Q: A phenylalanine on one helix of the target, a YlbF family regulator from Bacillota, sits ringed by the loops of a nanobody binder.

The target is: MELEKMARQLGAAIQQDEAYLNFEKARLANEADEELNDLMGKIRLIQMSYQVEAAKDEPDEDKMNGFNQEFQGVYSQIMANKNMQEYEKARQAVDDMMNYITGILGLCVNGEDPETCDPRAHQHDCGGECSSCSGCNH

The starting nanobody is: EVQLQASGGGLVQAGGSLRLSCAASRSLLDFLKMGWYRQAPGKQRELVASILVTGGTDYPDSVKGRFAISRDNAENTVYLQMNSLKPEDTAVYYCNTVDPYFDRFWGQGTQVTVSS

Co-folded model of the target and the binder:
């Protein structure tokens, strides 16, 4: 059976998986959240303003402190937003799913038995290469 | 596309010091937050240090006063200075970044082993 055909079948199965569907739902909820989107725009503007001031030969310390205080406040509000919290959970679930799948494939490429290999049997020490965000709790 | 490369781990005796480095493929000013996490065998990954793009830092009580996060924006590198190391600090250490869309990017881990 051609590897491309099997990869496309896996892709179709991924799109029906609970993790994928929940992530898509969470992304749409973020897009519809007017308060969150206003905060996301605000934090990007603060970041840009900070960068412009920081790049000057003599940055104004009072402006830099003000940007820092405003940044921390907006960052905290974004992290407290319920849609953003659900988005982060859903993102992690997709990353966990993909890390497991790619973990199996990696073991197979290294010669392990496709029917019995278990990437979770690596004592949960996956390193950064296979799932840099896997196993991260907030 | 963000790539993070962590280095500086090794074997050290209790009470010793290590400095970890994390080189980013992009300007550190492109991120909202940079941080270090660690994961010991059989445990969940935990925050060790973070720094906001605007300079604010945060540490859990377990490392406060012993660890210090810093950055060099010219070298696109984030550092973790670890002092007064204990056997409990033995873990794989990972750096990460958060971009303006709140997407996280992780480096490969570097092993730190503290012997008694």
């Amino acid at each position: 059976m051609e590897l491309e055909k099997m990869a496309r079948q896996l892709g179709a199965a991924i799109q029906q998986d609970e993790a994928y569907l929940n992530f898509e739902k969470a992304r749409l909820a973020n897009e519809a959240d007017e308060e969150l989107n206003d905060l996301m725009g605000k934090i990007r503007l603060i970041q840009m303003s900070y960068q412009v001031e920081a790049a000057k030969d003599e940055p104004d310390e009072d402006k830099m402190n003000g940007f820092n205080q405003e940044f921390q406040g907006v960052y905290s509000q974004i992290m407290a937003n319920k849609n953003m919290q659900e988005y982060e959970k859903a993102r992690q679930a997709v990353d966990d799913m993909m890390n497991y799948i790619t973990g199996i494939l990696g073991l197979c490429v290294n010669g392990e038995d496709p029917e019995t290999c278990d990437p979770r049997a690596h004592q949960h020490d996956c390193g950064g290469e296979c799932s840099s965000c896997s196993g991260c709790n907030h | 596309e963000v790539q993070l490369q962590a280095s500086g781990g090794g074997l050290v005796q209790a009470g010793g010091s290590l400095r970890l480095s994390c080189a980013a493929s992009r300007s550190l000013l492109d991120f909202l937050k940079m941080g270090w996490y660690r994961q010991a065998p059989g445990k969940q990954r935990e925050l060790v240090a973070s720094i906001l793009v605007t300079g604010g830092t945060d540490y859990p009580d377990s490392v406060k006063g012993r660890f210090a996060i810093s950055r060099d924006n010219a070298e696109n590198t984030v550092y973790l200075q670890m002092n007064s190391l204990k056997p409990e600090d033995t873990a794989v250490y990972y750096c990460n970044t958060v971009d303006p869309y709140f997407d996280r990017f992780w480096g490969q881990g570097t092993q730190v082993t503290v012997s008694s």

How do they meet?

A: That residue is target Phe71, numbering each chain sequentially rather than by an antibody scheme. Binder Leu32, Leu52, Val53 and Thr54 surround it, while binder Phe102 rests in a neighbouring hydrophobic patch and Arg104 pairs with target Glu88. All structures and outcomes here are computed predictions, not assay measurements.

Q: What comes of Phe31Leu in CDR1 with Thr54Pro in CDR2?

A: This step scores below the start, which is kept. Leu31 gains a backbone hydrogen bond to target Gln47, but proline lacks threonine's hydroxyl and loses the hydrogen bond to target Asn68. Binder Val53 also slips off target Phe71, and these losses may outweigh the gain.

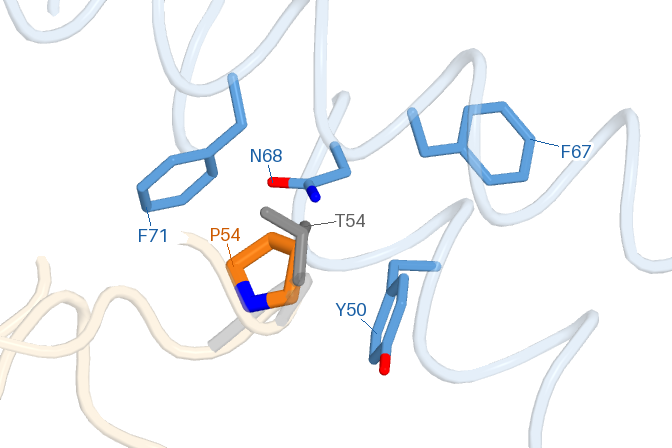
Thr54Pro, with the old side chain gray, the new one orange, and target Tyr50, Phe67, Asn68 and Phe71 blue. Throughout, dashed lines are the polar contacts of just the one model drawn; some don't hold up in repeat predictions, and the text doesn't count them.

Q: And Phe31Tyr with Phe102Tyr in CDR3?

A: The pair also scores below the start. Position 31 still only grazes target Gln47, and Tyr102 keeps phenylalanine's target partners: Met40, Tyr75, Ile78, Met79 and Met84. A hydroxyl may be unwelcome in that greasy patch, though the contacts do not settle it.

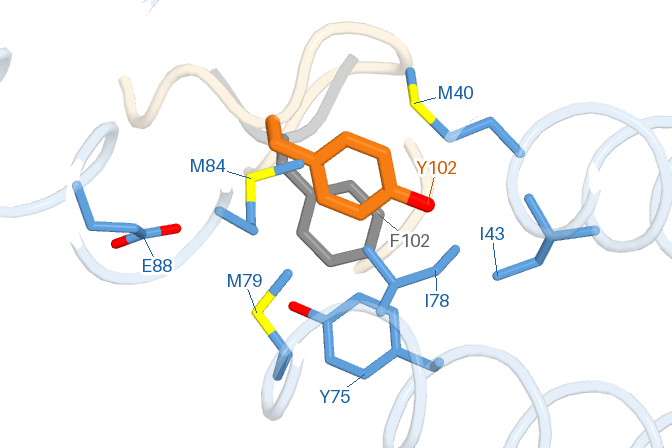
Phe102Tyr among target Met40, Tyr75, Ile78, Met79 and Met84.

Q: What about Phe102Lys and Arg104Lys, both in CDR3?

A: They score far below the start. No reliable binding arrangement emerges, so the new contacts are unknown. Burying a charge where phenylalanine meets the hydrophobic patch is a plausible cost.

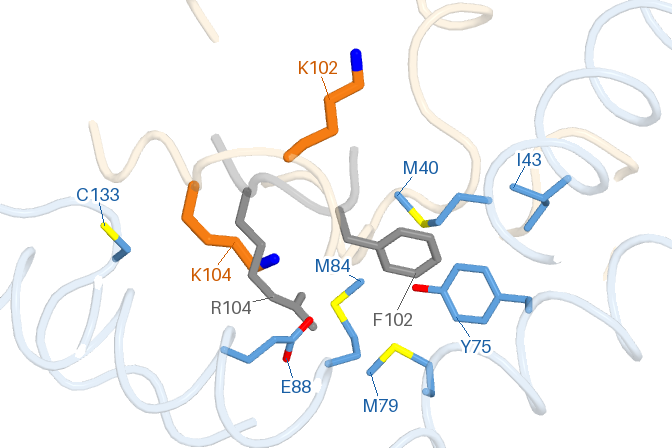
Phe102Lys and Arg104Lys, overlaid on the earlier pose near target Met40, Tyr75, Met79 and Glu88.

Q: How does Leu52Trp in CDR2 fare with Tyr101Asp in CDR3?

A: It scores above the start, and both substitutions carry forward. Trp52 keeps leucine's packing against target Phe71 and Gln72, reaches Tyr75, and hydrogen-bonds to Gln72. Position 101 stays peripheral, so the broad indole ring, with its hydrogen-bond donor, seems the likelier contributor, though neither change is tested alone.

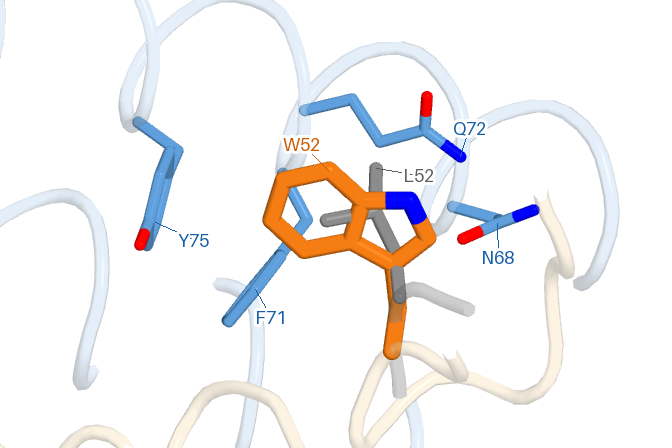
Leu52Trp beside target Asn68, Phe71, Gln72 and Tyr75.

Q: From there, what do Phe31Met and Arg104Met do?

A: They score about level with the best design so far and are not kept. Position 31 still brushes target Gln47. Arg104 has already lost its salt bridge in this background and only skims target Tyr75, Met79 and Arg91, so methionine's lack of lasting contact probably costs little.

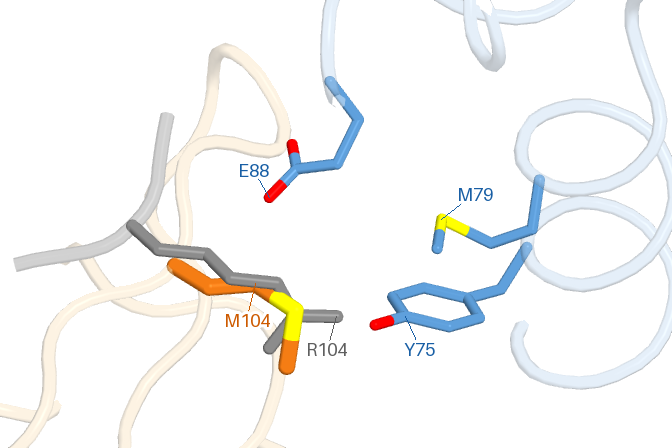
Arg104Met near target Tyr75, Met79 and Glu88.

Q: And Leu32Ile in CDR1 with Gly56Leu in CDR2?

A: That step scores far below the best design so far. Ile32 trades target Tyr75 for Ile43, while Leu56, like glycine, hardly reaches target Asn68 and Gln72. The binder shifts and its Trp52 loses hold of Gln72, which may explain the drop.

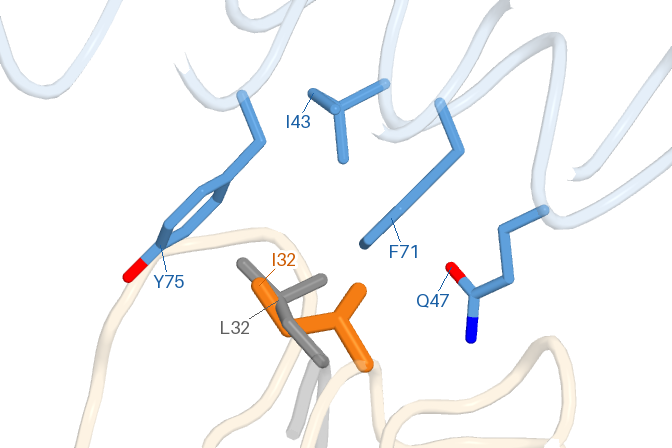
Leu32Ile with target Ile43, Gln47, Phe71 and Tyr75.

Q: What if Leu32Ile comes with Phe102Ile?

A: Again the result is far below the best design so far. Both isoleucines keep the old partners, and Ile32 adds target Ile43. Contacts rearrange elsewhere: binder Asp101 gains a salt bridge to target Arg44, but Trp52 loses its hydrogen bond to target Gln72. Branching near the backbone may fit poorly, although neither substitution is isolated.

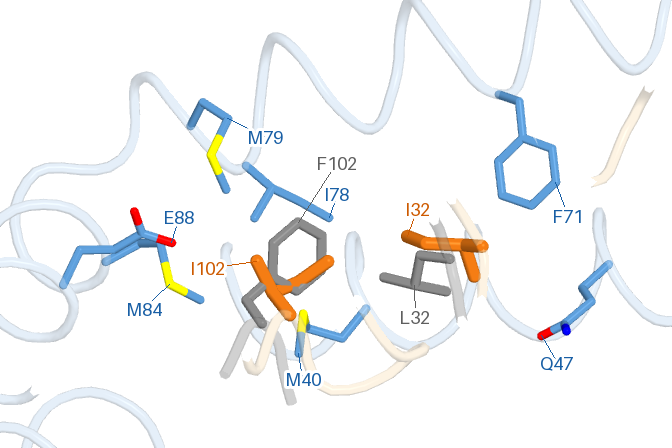
Phe102Ile and Leu32Ile with target Met40, Phe71, Ile78, Met79 and Met84.

Q: What happens with Pro100Gly and Arg104Lys in CDR3?

A: This pair scores above the best design so far, and both are kept. Gly100, like proline, only grazes target Met40, but Lys104 forms the salt bridge with target Glu88 that arginine no longer makes. Glycine's flexibility may help the loop place that charge.

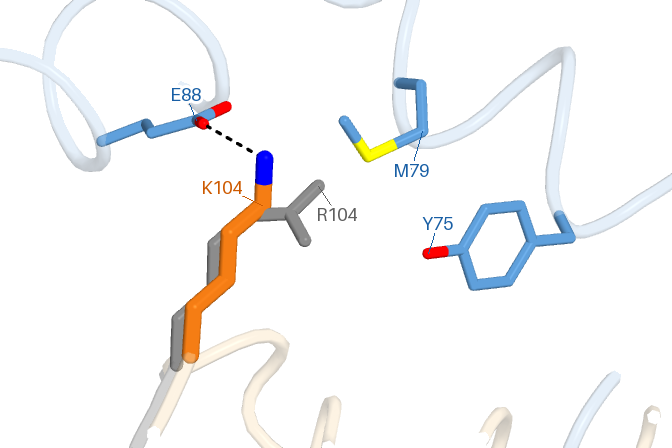
Arg104Lys near target Tyr75, Met79 and Glu88.

Q: How about Val53Ile in CDR2 with Phe105Ile in CDR3?

A: It scores below the best design so far. Ile53 packs against target Gln47 and Phe71 as valine does, and position 105 has no lasting contact either way. Backbone hydrogen bonds from binder Leu29 to target Gln47 and binder Gly56 to target Asn68 disappear, perhaps because the loops are nudged.

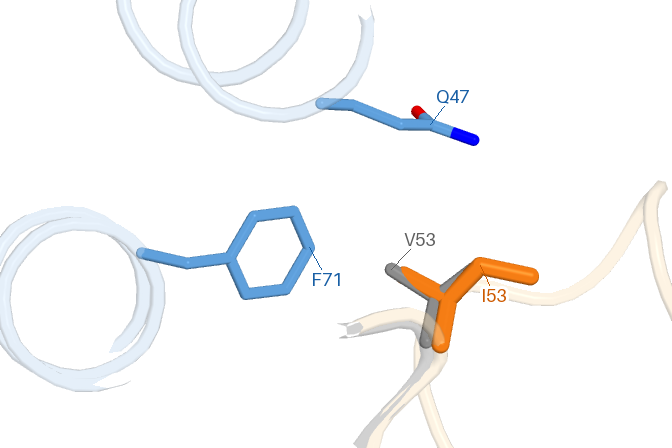
Val53Ile beside target Gln47 and Phe71.

Q: And Gly56His with Asp58Trp, both in CDR2?

A: Together they score below the best design so far. His56 packs against target Asn68 and Gln72 but gives up glycine's backbone hydrogen bond to Asn68. Position 58 goes from brushing Gln72 to packing and hydrogen-bonding with target His138. The added contacts apparently fail to repay the lost bond and shifted pose.

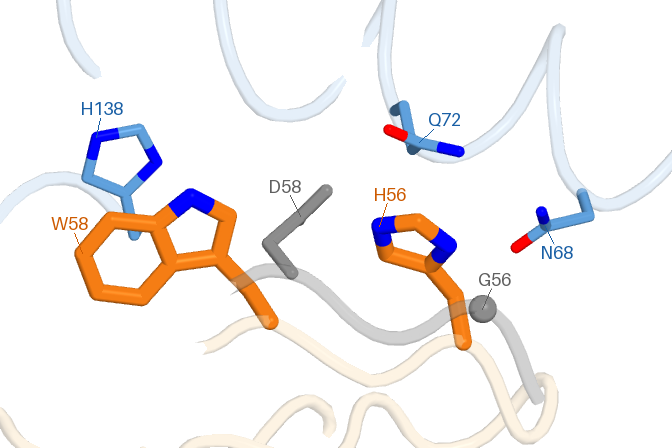
Gly56His and Asp58Trp with target Asn68, Gln72 and His138.

Q: What of Lys33Val in CDR1 and Gly55Ala in CDR2?

A: They roughly tie with the best design so far, which stays. Val33 packs against target Tyr75, which lysine only skims, and position 55 remains at the edge of target Tyr50 and Asn68. Binder Thr54 loses its backbone hydrogen bond to Tyr50, so gain and loss may cancel.

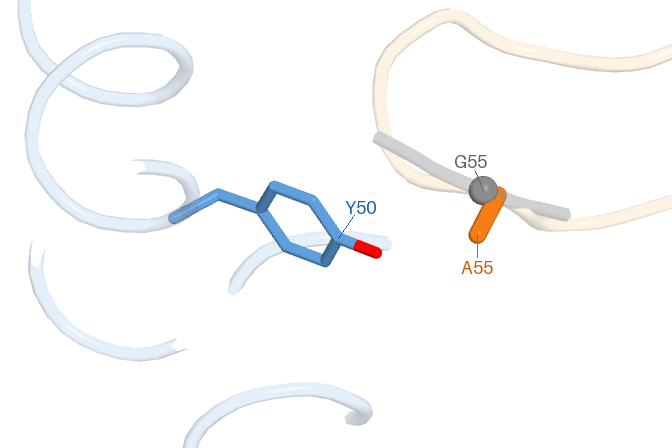
Gly55Ala beside target Tyr50.

Q: How do Gly100Glu and Asp103Ser in CDR3 fare?

A: The step scores below the best design so far. Glu100 only brushes target Met40 and Arg44. Ser103 hydrogen-bonds to target Arg91 but loses aspartate's salt bridge there and its hydrogen bond to target Tyr87. Binder Lys104 also parts from target Glu88, suggesting that lost charge pairing matters.

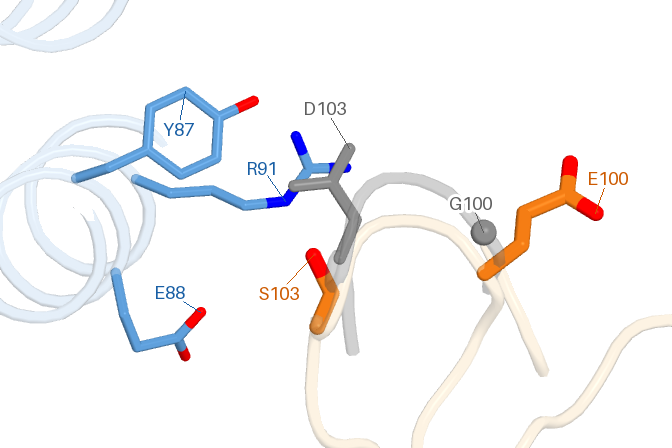
Asp103Ser and Gly100Glu with target Tyr87, Glu88 and Arg91.

Q: And Phe31Ala with Phe102Gln?

A: That variant lands far below the best design so far. Ala31 loses a faint touch on target Gln47, Gln102 leaves the hydrophobic patch, and the binder sits differently. A polar amide probably cannot replace the ring as an anchor.

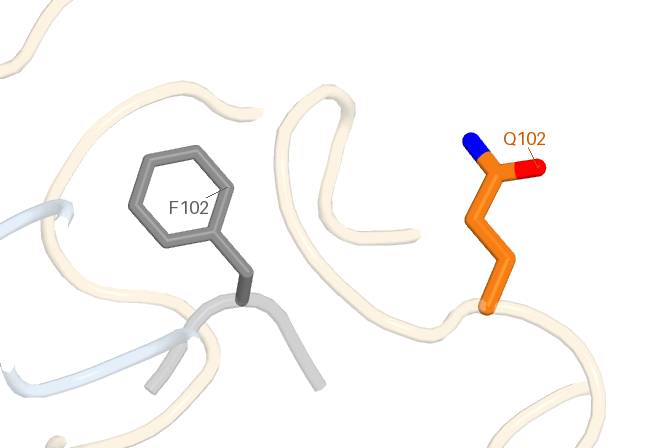
Phe102Gln, with the old binder overlaid on the new pose and no target residue near enough to draw.

Q: What follows from Asp58Asn and Gly100Leu?

A: They score far below the best design so far. Asn58 loses a slight contact with target Gln72, and position 100 goes from grazing target Met40 to a backbone hydrogen bond with Arg44. Binder Gly56 loses its bond to target Asn68, but the contacts hardly explain so large a fall.

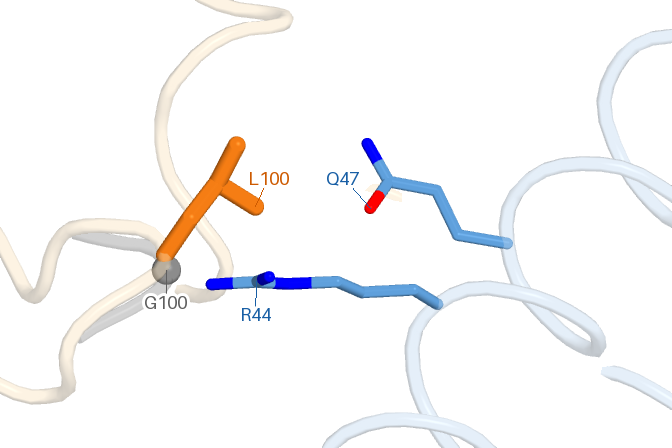
Gly100Leu near target Arg44 and Gln47.

Q: And Thr54Arg with Gly55Tyr?

A: This scores far below the best design so far, with no dependable pose. Threonine nestles among target Tyr50, Asn68 and Phe71, with glycine alongside, so two bulky replacements may simply lack room.

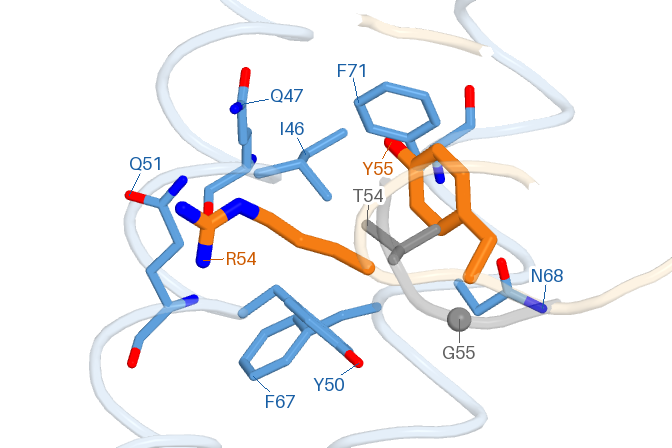
Thr54Arg and Gly55Tyr, overlaid on the earlier pose near target Tyr50, Phe67, Asn68 and Phe71.

Q: Where does that leave the design?

A: The overall best carries Leu52Trp, Pro100Gly, Tyr101Asp and Arg104Lys. It scores far above the start, with moderate confidence in its predicted interface.

Its sequence is: EVQLQASGGGLVQAGGSLRLSCAASRSLLDFLKMGWYRQAPGKQRELVASIWVTGGTDYPDSVKGRFAISRDNAENTVYLQMNSLKPEDTAVYYCNTVDGDFDKFWGQGTQVTVSS

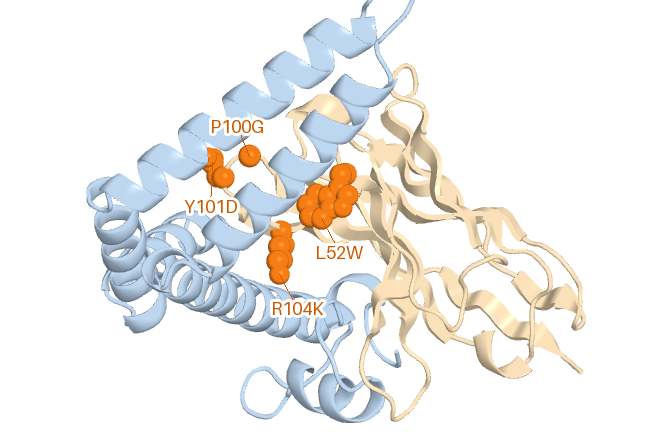
The final complex, with the target pale blue, the binder pale orange and the substituted side chains as orange spheres.

Q: What does this target want from a binder?

A: The predictions favor hydrophobic cover for target Phe71 and Tyr75, supplied by binder Leu32, Val53 and Trp52, whose ring also hydrogen-bonds to target Gln72. They favor Phe102 in the target's methionine-rich patch, compact Thr54 and Gly56 for hydrogen bonds around target Tyr50 and Asn68, and Asp103 and Lys104 opposite target Arg91 and Glu88, perhaps helped by a flexible Gly100.

They disfavor polar or charged residues at binder position 102, isoleucine at 32, and bulk at 54, 56 or 100. Because the substitutions come in pairs, each of these preferences remains an inference.